The target is a GIY-YIG domain-containing protein, represented by a sequence that may cover only one domain: MQKEYSVYMMTNERNTVIYTGVTNDLERRVYEHKQKITKGFTRRYNICKLIYTEYFSDINEAIAREKQIKAGSRKNKEQLIRDFNPKWKDLSDAL

Its site comprises a strand running from Tyr52 to Phe56, Glu4 near the amino terminus, the helical residues Glu27 and Glu61, and a stretch of helix and loop between Asp83 and Leu95.

The binder is a nanobody, numbered sequentially along its chain and not by an antibody scheme, which starts as: EVQLVESGGGLVQPGGSLTLSCAASGFTRRMIVAAWYRQAPGKKRELVAGILGKSDTYYMDSVKGRFTISRDNAKNSVYLQMNSLRAEDTAVYYCATRRRGAGPDDEGSYDLWGQGTLVTVSS

Co-folded model of the target and the binder:
Amino acid sequence: MQKEYSVYMMTNERNTVIYTGVTNDLERRVYEHKQKITKGFTRRYNICKLIYTEYFSDINEAIAREKQIKAGSRKNKEQLIRDFNPKWKDLSDAL
Amino acid sequence: EVQLVESGGGLVQPGGSLTLSCAASGFTRRMIVAAWYRQAPGKKRELVAGILGKSDTYYMDSVKGRFTISRDNAKNSVYLQMNSLRAEDTAVYYCATRRRGAGPDDEGSYDLWGQGTLVTVSS
């Protein structure tokens, strides 16, 4: 099976805090966030909904994209989300 | 090799039904965004139905109530149930998915397409 990397964004229930991450196992990482197994930012702010994904086959491209998105403004992140998932629905049920 | 494999096309009489299937091969990531497009001879390719996540669906007006898009995550597959078929539904149907964000109507954002499956509705 080919290696896969995801750059993703998650948010809290009210859509007020956006977390950006990169992982090689999106389903497990989202489960960890939802169960508050992870520490720090995502636990502190109740990050619980998967709202955006991008797929990569190359880890260096995935890391670079994650850094680019993190460095961007909230408005830029919102535009990506609005184009991809305009209703801001939790996409984790599709995992 | 990463690809989408469509099946289920064929010849059917008006009023009949078909189920199209689209299976992902060569990758493990779910098709979080998937769509069915169709292209009739001499027409441009048009979005028929789309799905985002589990149940956020879109349908072109002429197929609403007759077609249903769905997914099966265990098989990493997407389906199009087509009921009450009409002659104007005759087309090659294509399954597509995308890696990056864009609205459901942005055909250029789909970066993986199937080969197409022909549906012919004829008396």

At the outset, its CDR1 loop reaches from target Glu4 and Tyr55 to Leu95, its CDR2 lies against target residues from Phe84 to Asp93, and its CDR3 meets the target's strand and Asp83. No affinity measurements support what follows; structures and outcomes alike are predictions. Each trial mutates the best design so far, the incumbent, and is judged against it.

With binder Arg100 changed to Ser in CDR3, the predicted association with the target seems to hold. Arginine forms a salt bridge with target Glu54 but also lies near the positive Arg65. Serine gives up both the attraction and the repulsion while still touching Glu54, and binder Arg99 gains a backbone hydrogen bond with target Tyr55. These effects may roughly cancel. The starting design remains the incumbent.

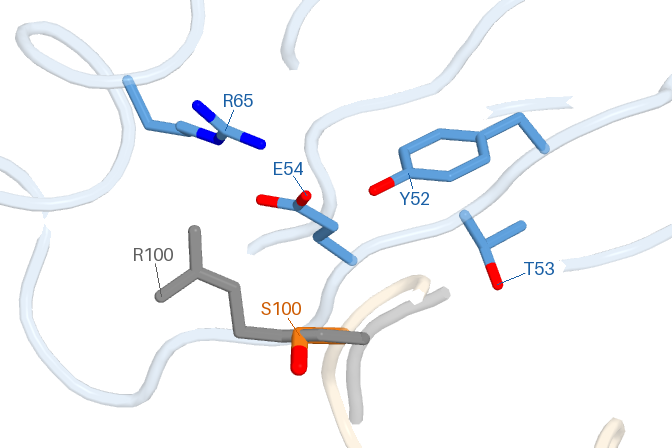
Arg100 to Ser near target Tyr52, Thr53, Glu54 and Arg65, with the old side chain gray, the new one orange and target residues blue. Dashes in these pictures mark polar contacts in a single prediction; the text counts only contacts that most of the models share.

The next trial changes Gly26 to Asp in CDR1 and Leu52 to Met in CDR2, and the binder's predicted hold is looser. In the incumbent, Gly26 grazes target Gln2, while Leu52 rests against target Phe84, Asn85 and Leu91. The variant cannot be placed reliably, so its contacts are unknown and neither mutation can be blamed alone. Both are dropped.

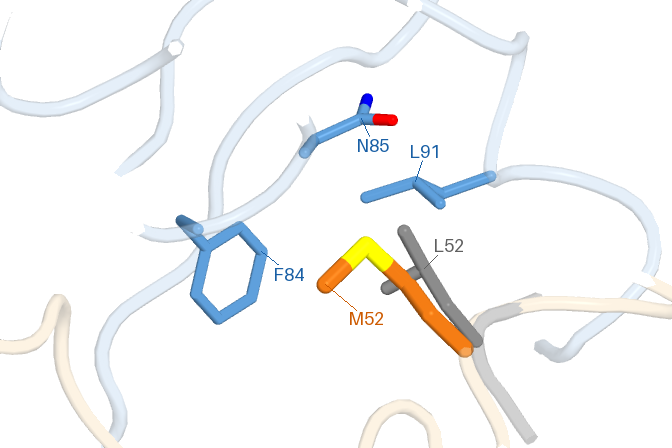
Leu52 to Met beside target Phe84, Asn85 and Leu91.

Assuming the binder acquires Arg29 to Tyr in CDR1, the complex is expected to be far more stable. Both residues hydrogen bond to target Glu4 through the backbone and lie against target Tyr55, and tyrosine even sheds arginine's packing with Glu4. The contacts alone thus do not explain so large a gain, although a rigid aromatic ring plausibly suits Tyr55 better than a flexible, charged chain. Binder Arg99 and Arg100 also gain hydrogen bonds to the Tyr55 backbone. This variant becomes the incumbent.

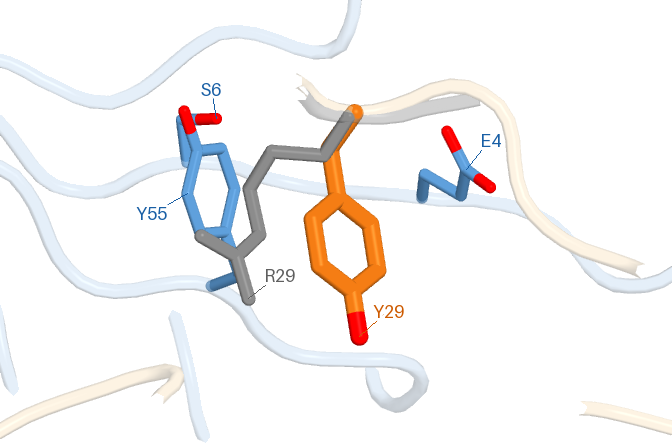
Arg29 to Tyr with target Glu4, Ser6 and Tyr55.

The binder is next changed by Ile32 to Gln in CDR1 and Gly101 to Met in CDR3. What follows is a severe impairment of predicted binding. Ile32 sits among the nonpolar target residues Phe84, Leu91 and Ala94, whereas Gly101 only brushes target Tyr52. No dependable arrangement emerges for the variant. A polar amide in that hydrophobic patch is a likely cost, but the bulk of methionine could also contribute. Neither mutation is kept.

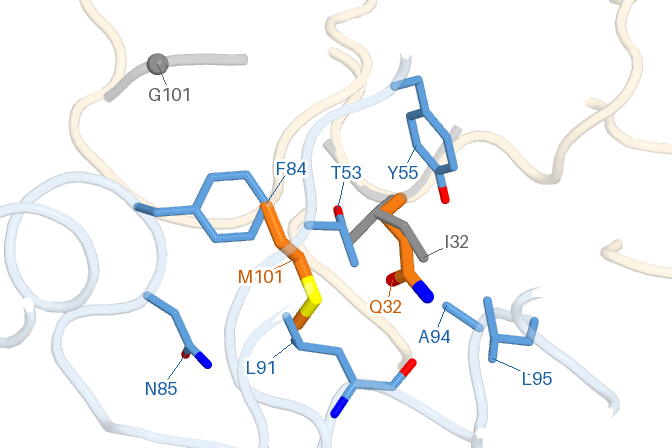
Ile32 to Gln and Gly101 to Met, laid onto the incumbent's pose, with target residues including Phe84, Leu91 and Ala94.

With Val33 changed to Ile in CDR1, the modelled association appears about the same. Either side chain leans on target Phe84, which suggests that valine already supplies the useful nonpolar contact and that an extra carbon adds little. The incumbent keeps Val33.

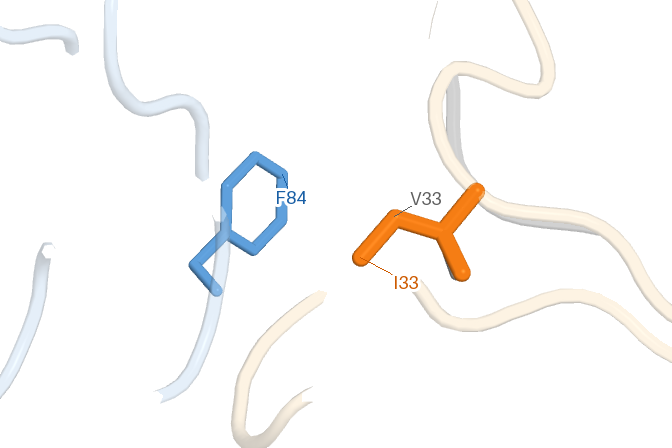
Val33 to Ile next to target Phe84.

The mutation Thr28 to Ser, also in CDR1, leaves the computed hold neither tighter nor looser. Serine preserves both the backbone and the side-chain hydrogen bonding to target Glu4. The hydroxyl shared by the two residues suits a carboxylate partner, and threonine's methyl group appears dispensable. Thr28 stays.

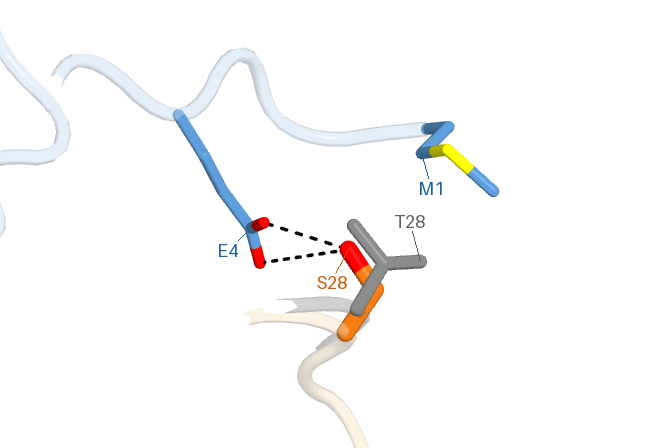
Thr28 to Ser with target Met1 and Glu4.

If the binder acquires Ala102 to Gly in CDR3, the complex is predicted to be more stable. Alanine makes only glancing contact with target Asp83, and glycine skims both Asp83 and Phe84, while binder Arg98 ceases to pack against Phe84. These contacts offer no clear explanation, though glycine's backbone freedom may let the loop settle more comfortably. Gly102 is carried forward.

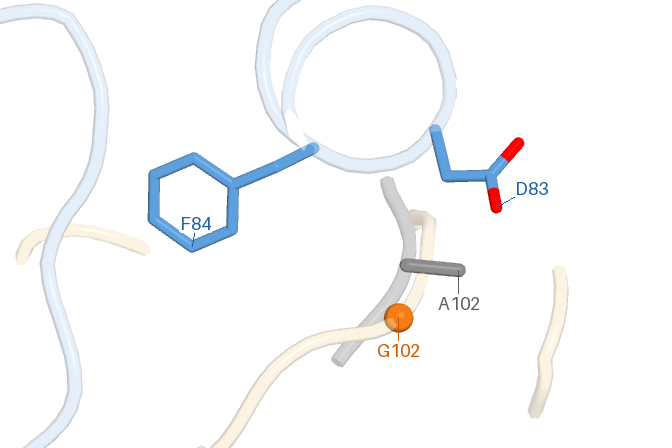
Ala102 to Gly near target Asp83 and Phe84.

The binder then receives Thr28 to Leu in CDR1 and Arg100 to Tyr in CDR3, and a large loss of predicted binding follows. Leucine touches target Glu4 but loses threonine's hydrogen bonds to it. In this incumbent, Arg100 lies against target Glu54 and Phe56, hydrogen bonds to the Tyr55 backbone and forms a salt bridge with Glu61; tyrosine merely rests on Tyr55. Binder Ile32 gains contact with target Thr53, but the polar losses probably outweigh this. The share of each mutation is unresolved, and both are discarded.

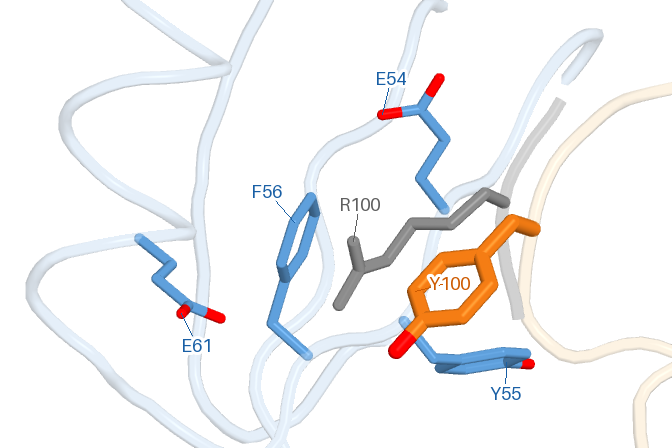
Arg100 to Tyr with target Glu54, Tyr55, Phe56 and Glu61.

With Val33 changed to Asp in CDR1, the predicted association deteriorates sharply. Valine lies against target Phe84, whereas the variant has no trustworthy placement on the target. A carboxylate beside that ring would presumably have to shed water without finding a polar partner in return. The incumbent is unchanged.

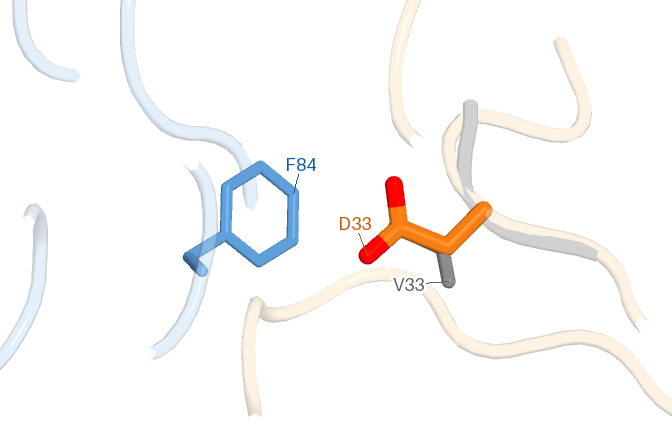
Val33 to Asp, laid onto the incumbent's pose, beside target Phe84.

The next change is Lys54 to Ser in CDR2, and its computed effect on the binder's hold is negligible. Lysine touches target Asp93 without forming a salt bridge, and serine maintains the contact, while binder Thr28 comes to rest against target Met1. The positive charge seems to contribute little despite its acidic neighbor. The incumbent retains Lys54.

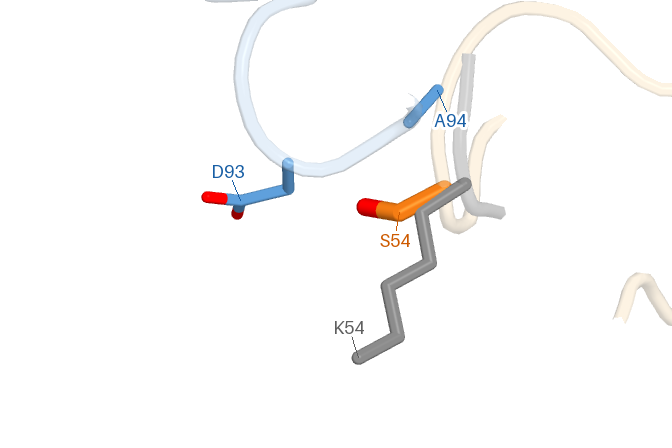
Lys54 to Ser near target Asp93 and Ala94.

Assuming Gly103 is changed to Ser in CDR3, the complex is expected to gain stability. Glycine scarcely reaches target Asp83 in the incumbent, whereas serine hydrogen bonds to that residue's backbone. The bond plausibly fastens a lightly engaged part of the loop to the target's helix. Ser103 joins the incumbent.

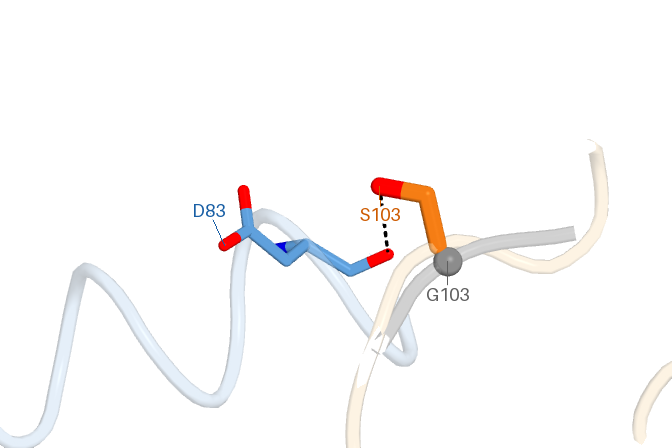
Gly103 to Ser beside target Asp83.

The binder is changed by Tyr29 to Asn in CDR1, and predicted binding is impaired. Asparagine keeps the backbone hydrogen bond to target Glu4 and the contact with Tyr55, and it adds packing against Glu4 and a hydrogen bond to target Ser6. Added contacts therefore need not improve a design: a small amide probably cannot replace the broad surface that a ring offers Tyr55. Tyr29 is retained.

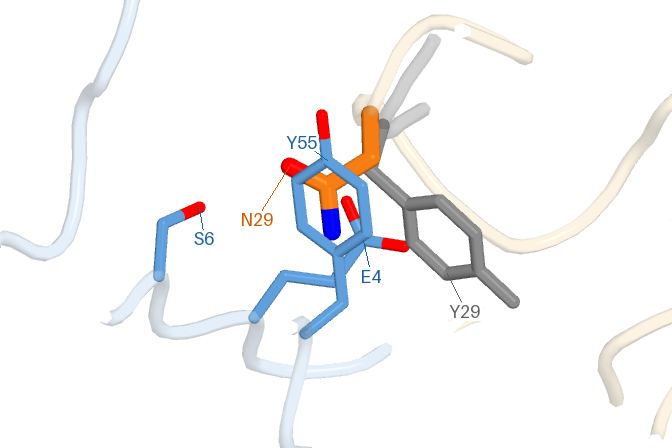
Tyr29 to Asn with target Glu4, Ser6 and Tyr55.

With Gly53 changed to Tyr in CDR2, the modelled association weakens greatly. Glycine lies just within reach of target Leu91 and Ala94, and the variant yields no reliable bound structure. The likeliest reading is that a large ring has no room here, although the loop may also depend on glycine's flexibility. The mutation is dropped.

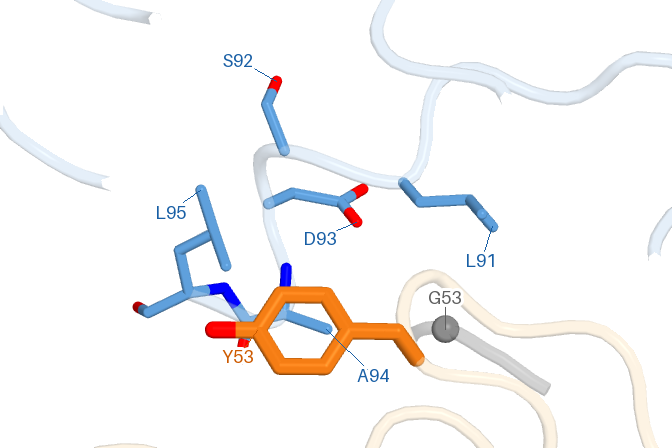
Gly53 to Tyr, laid onto the incumbent's pose, with target residues Leu91 through Leu95.

The following trial pairs Arg98 to Gln with Pro104 to Leu, both in CDR3, and the predicted hold is tighter. Binder residue 98 only brushes target Phe84 before and after. Proline grazes target Asp83 and Phe84, and leucine only Asp83. Such marginal contacts do not account for the gain. Removing a charge or releasing proline's backbone constraint might help, but the trial cannot separate them. Both mutations enter the incumbent.

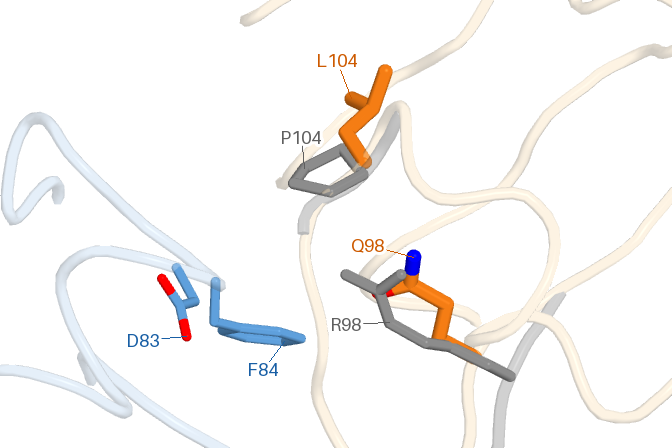
Arg98 to Gln and Pro104 to Leu near target Asp83 and Phe84.

Should the binder acquire Tyr29 to Asn and Ile32 to Val in CDR1, the complex is predicted to be less stable. Asparagine still touches target Tyr55 and adds a hydrogen bond to Glu4. The shorter valine keeps target Leu91 but loses isoleucine's packing with Phe84 and Ala94. Asn29 is unfavorable alone in an earlier trial, so any further cost of valine is plausible but unproven. The incumbent stands.

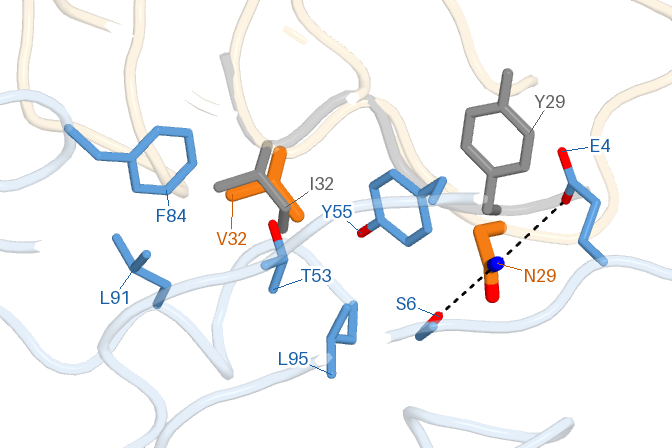
Tyr29 to Asn and Ile32 to Val with target residues including Glu4, Tyr55, Phe84 and Leu91.

The binder is changed by Tyr29 to Phe in CDR1, with no net effect on computed binding. Phenylalanine preserves the backbone hydrogen bond to target Glu4 and the contact with Tyr55, though it no longer packs against Glu4, and binder Arg30 loses its packing with target Ala94. This supports the inference that the ring matters more than its hydroxyl. Tyr29 remains.

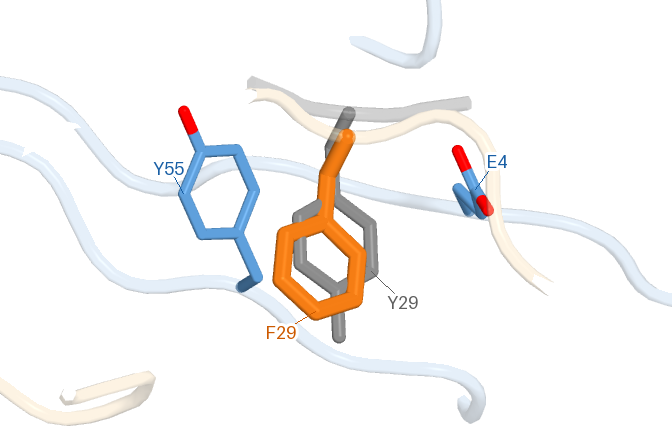
Tyr29 to Phe with target Glu4 and Tyr55.

The best design overall carries Arg29 to Tyr, Arg98 to Gln, Ala102 to Gly, Gly103 to Ser and Pro104 to Leu. Its interface is modelled with confidence, and it is predicted to bind far better than the start. Its sequence is: EVQLVESGGGLVQPGGSLTLSCAASGFTYRMIVAAWYRQAPGKKRELVAGILGKSDTYYMDSVKGRFTISRDNAKNSVYLQMNSLRAEDTAVYYCATQRRGGSLDDEGSYDLWGQGTLVTVSS

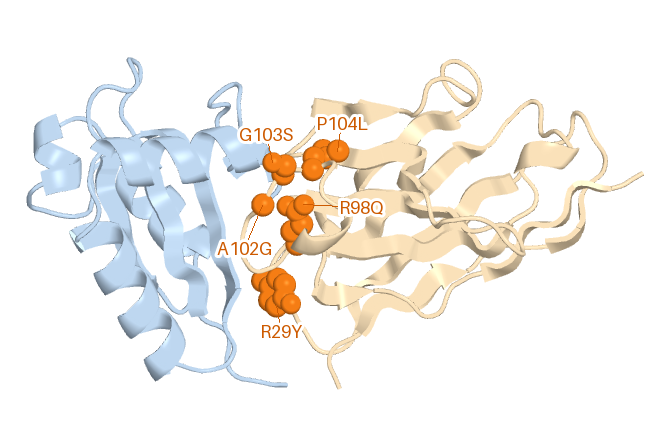
The whole final complex, with the target pale blue, the binder pale orange and side chains that differ from the start as orange spheres.

Taken together, the predictions favor a binder that engages both the target's strand and its hydrophobic patch. Near the strand, they favor an aromatic residue at binder position 29, either Tyr or Phe, against target Tyr55, and accept Thr or Ser at position 28 to hydrogen bond with target Glu4. Binder Arg30, Arg99 and Arg100 add hydrogen bonds with Tyr55, and Arg100 pairs with target Glu61, although serine does as well at that position in the starting design. Over target Phe84, Leu91 and Ala94, the favored designs present nonpolar side chains: Ile32, Val or Ile at position 33, and Leu52. Beside target Asp83, the predictions prefer Gly102, a hydrogen-bonding Ser103, and Gln98 with Leu104 as a pair, while binder position 54 needs no charge.

The predictions disfavor Arg or Asn at binder position 29, an acid at 33 and a bulky ring in place of Gly53. They also argue against Asp26 with Met52, Gln32 with Met101, and Leu28 with Tyr100, though these are judged only as pairs.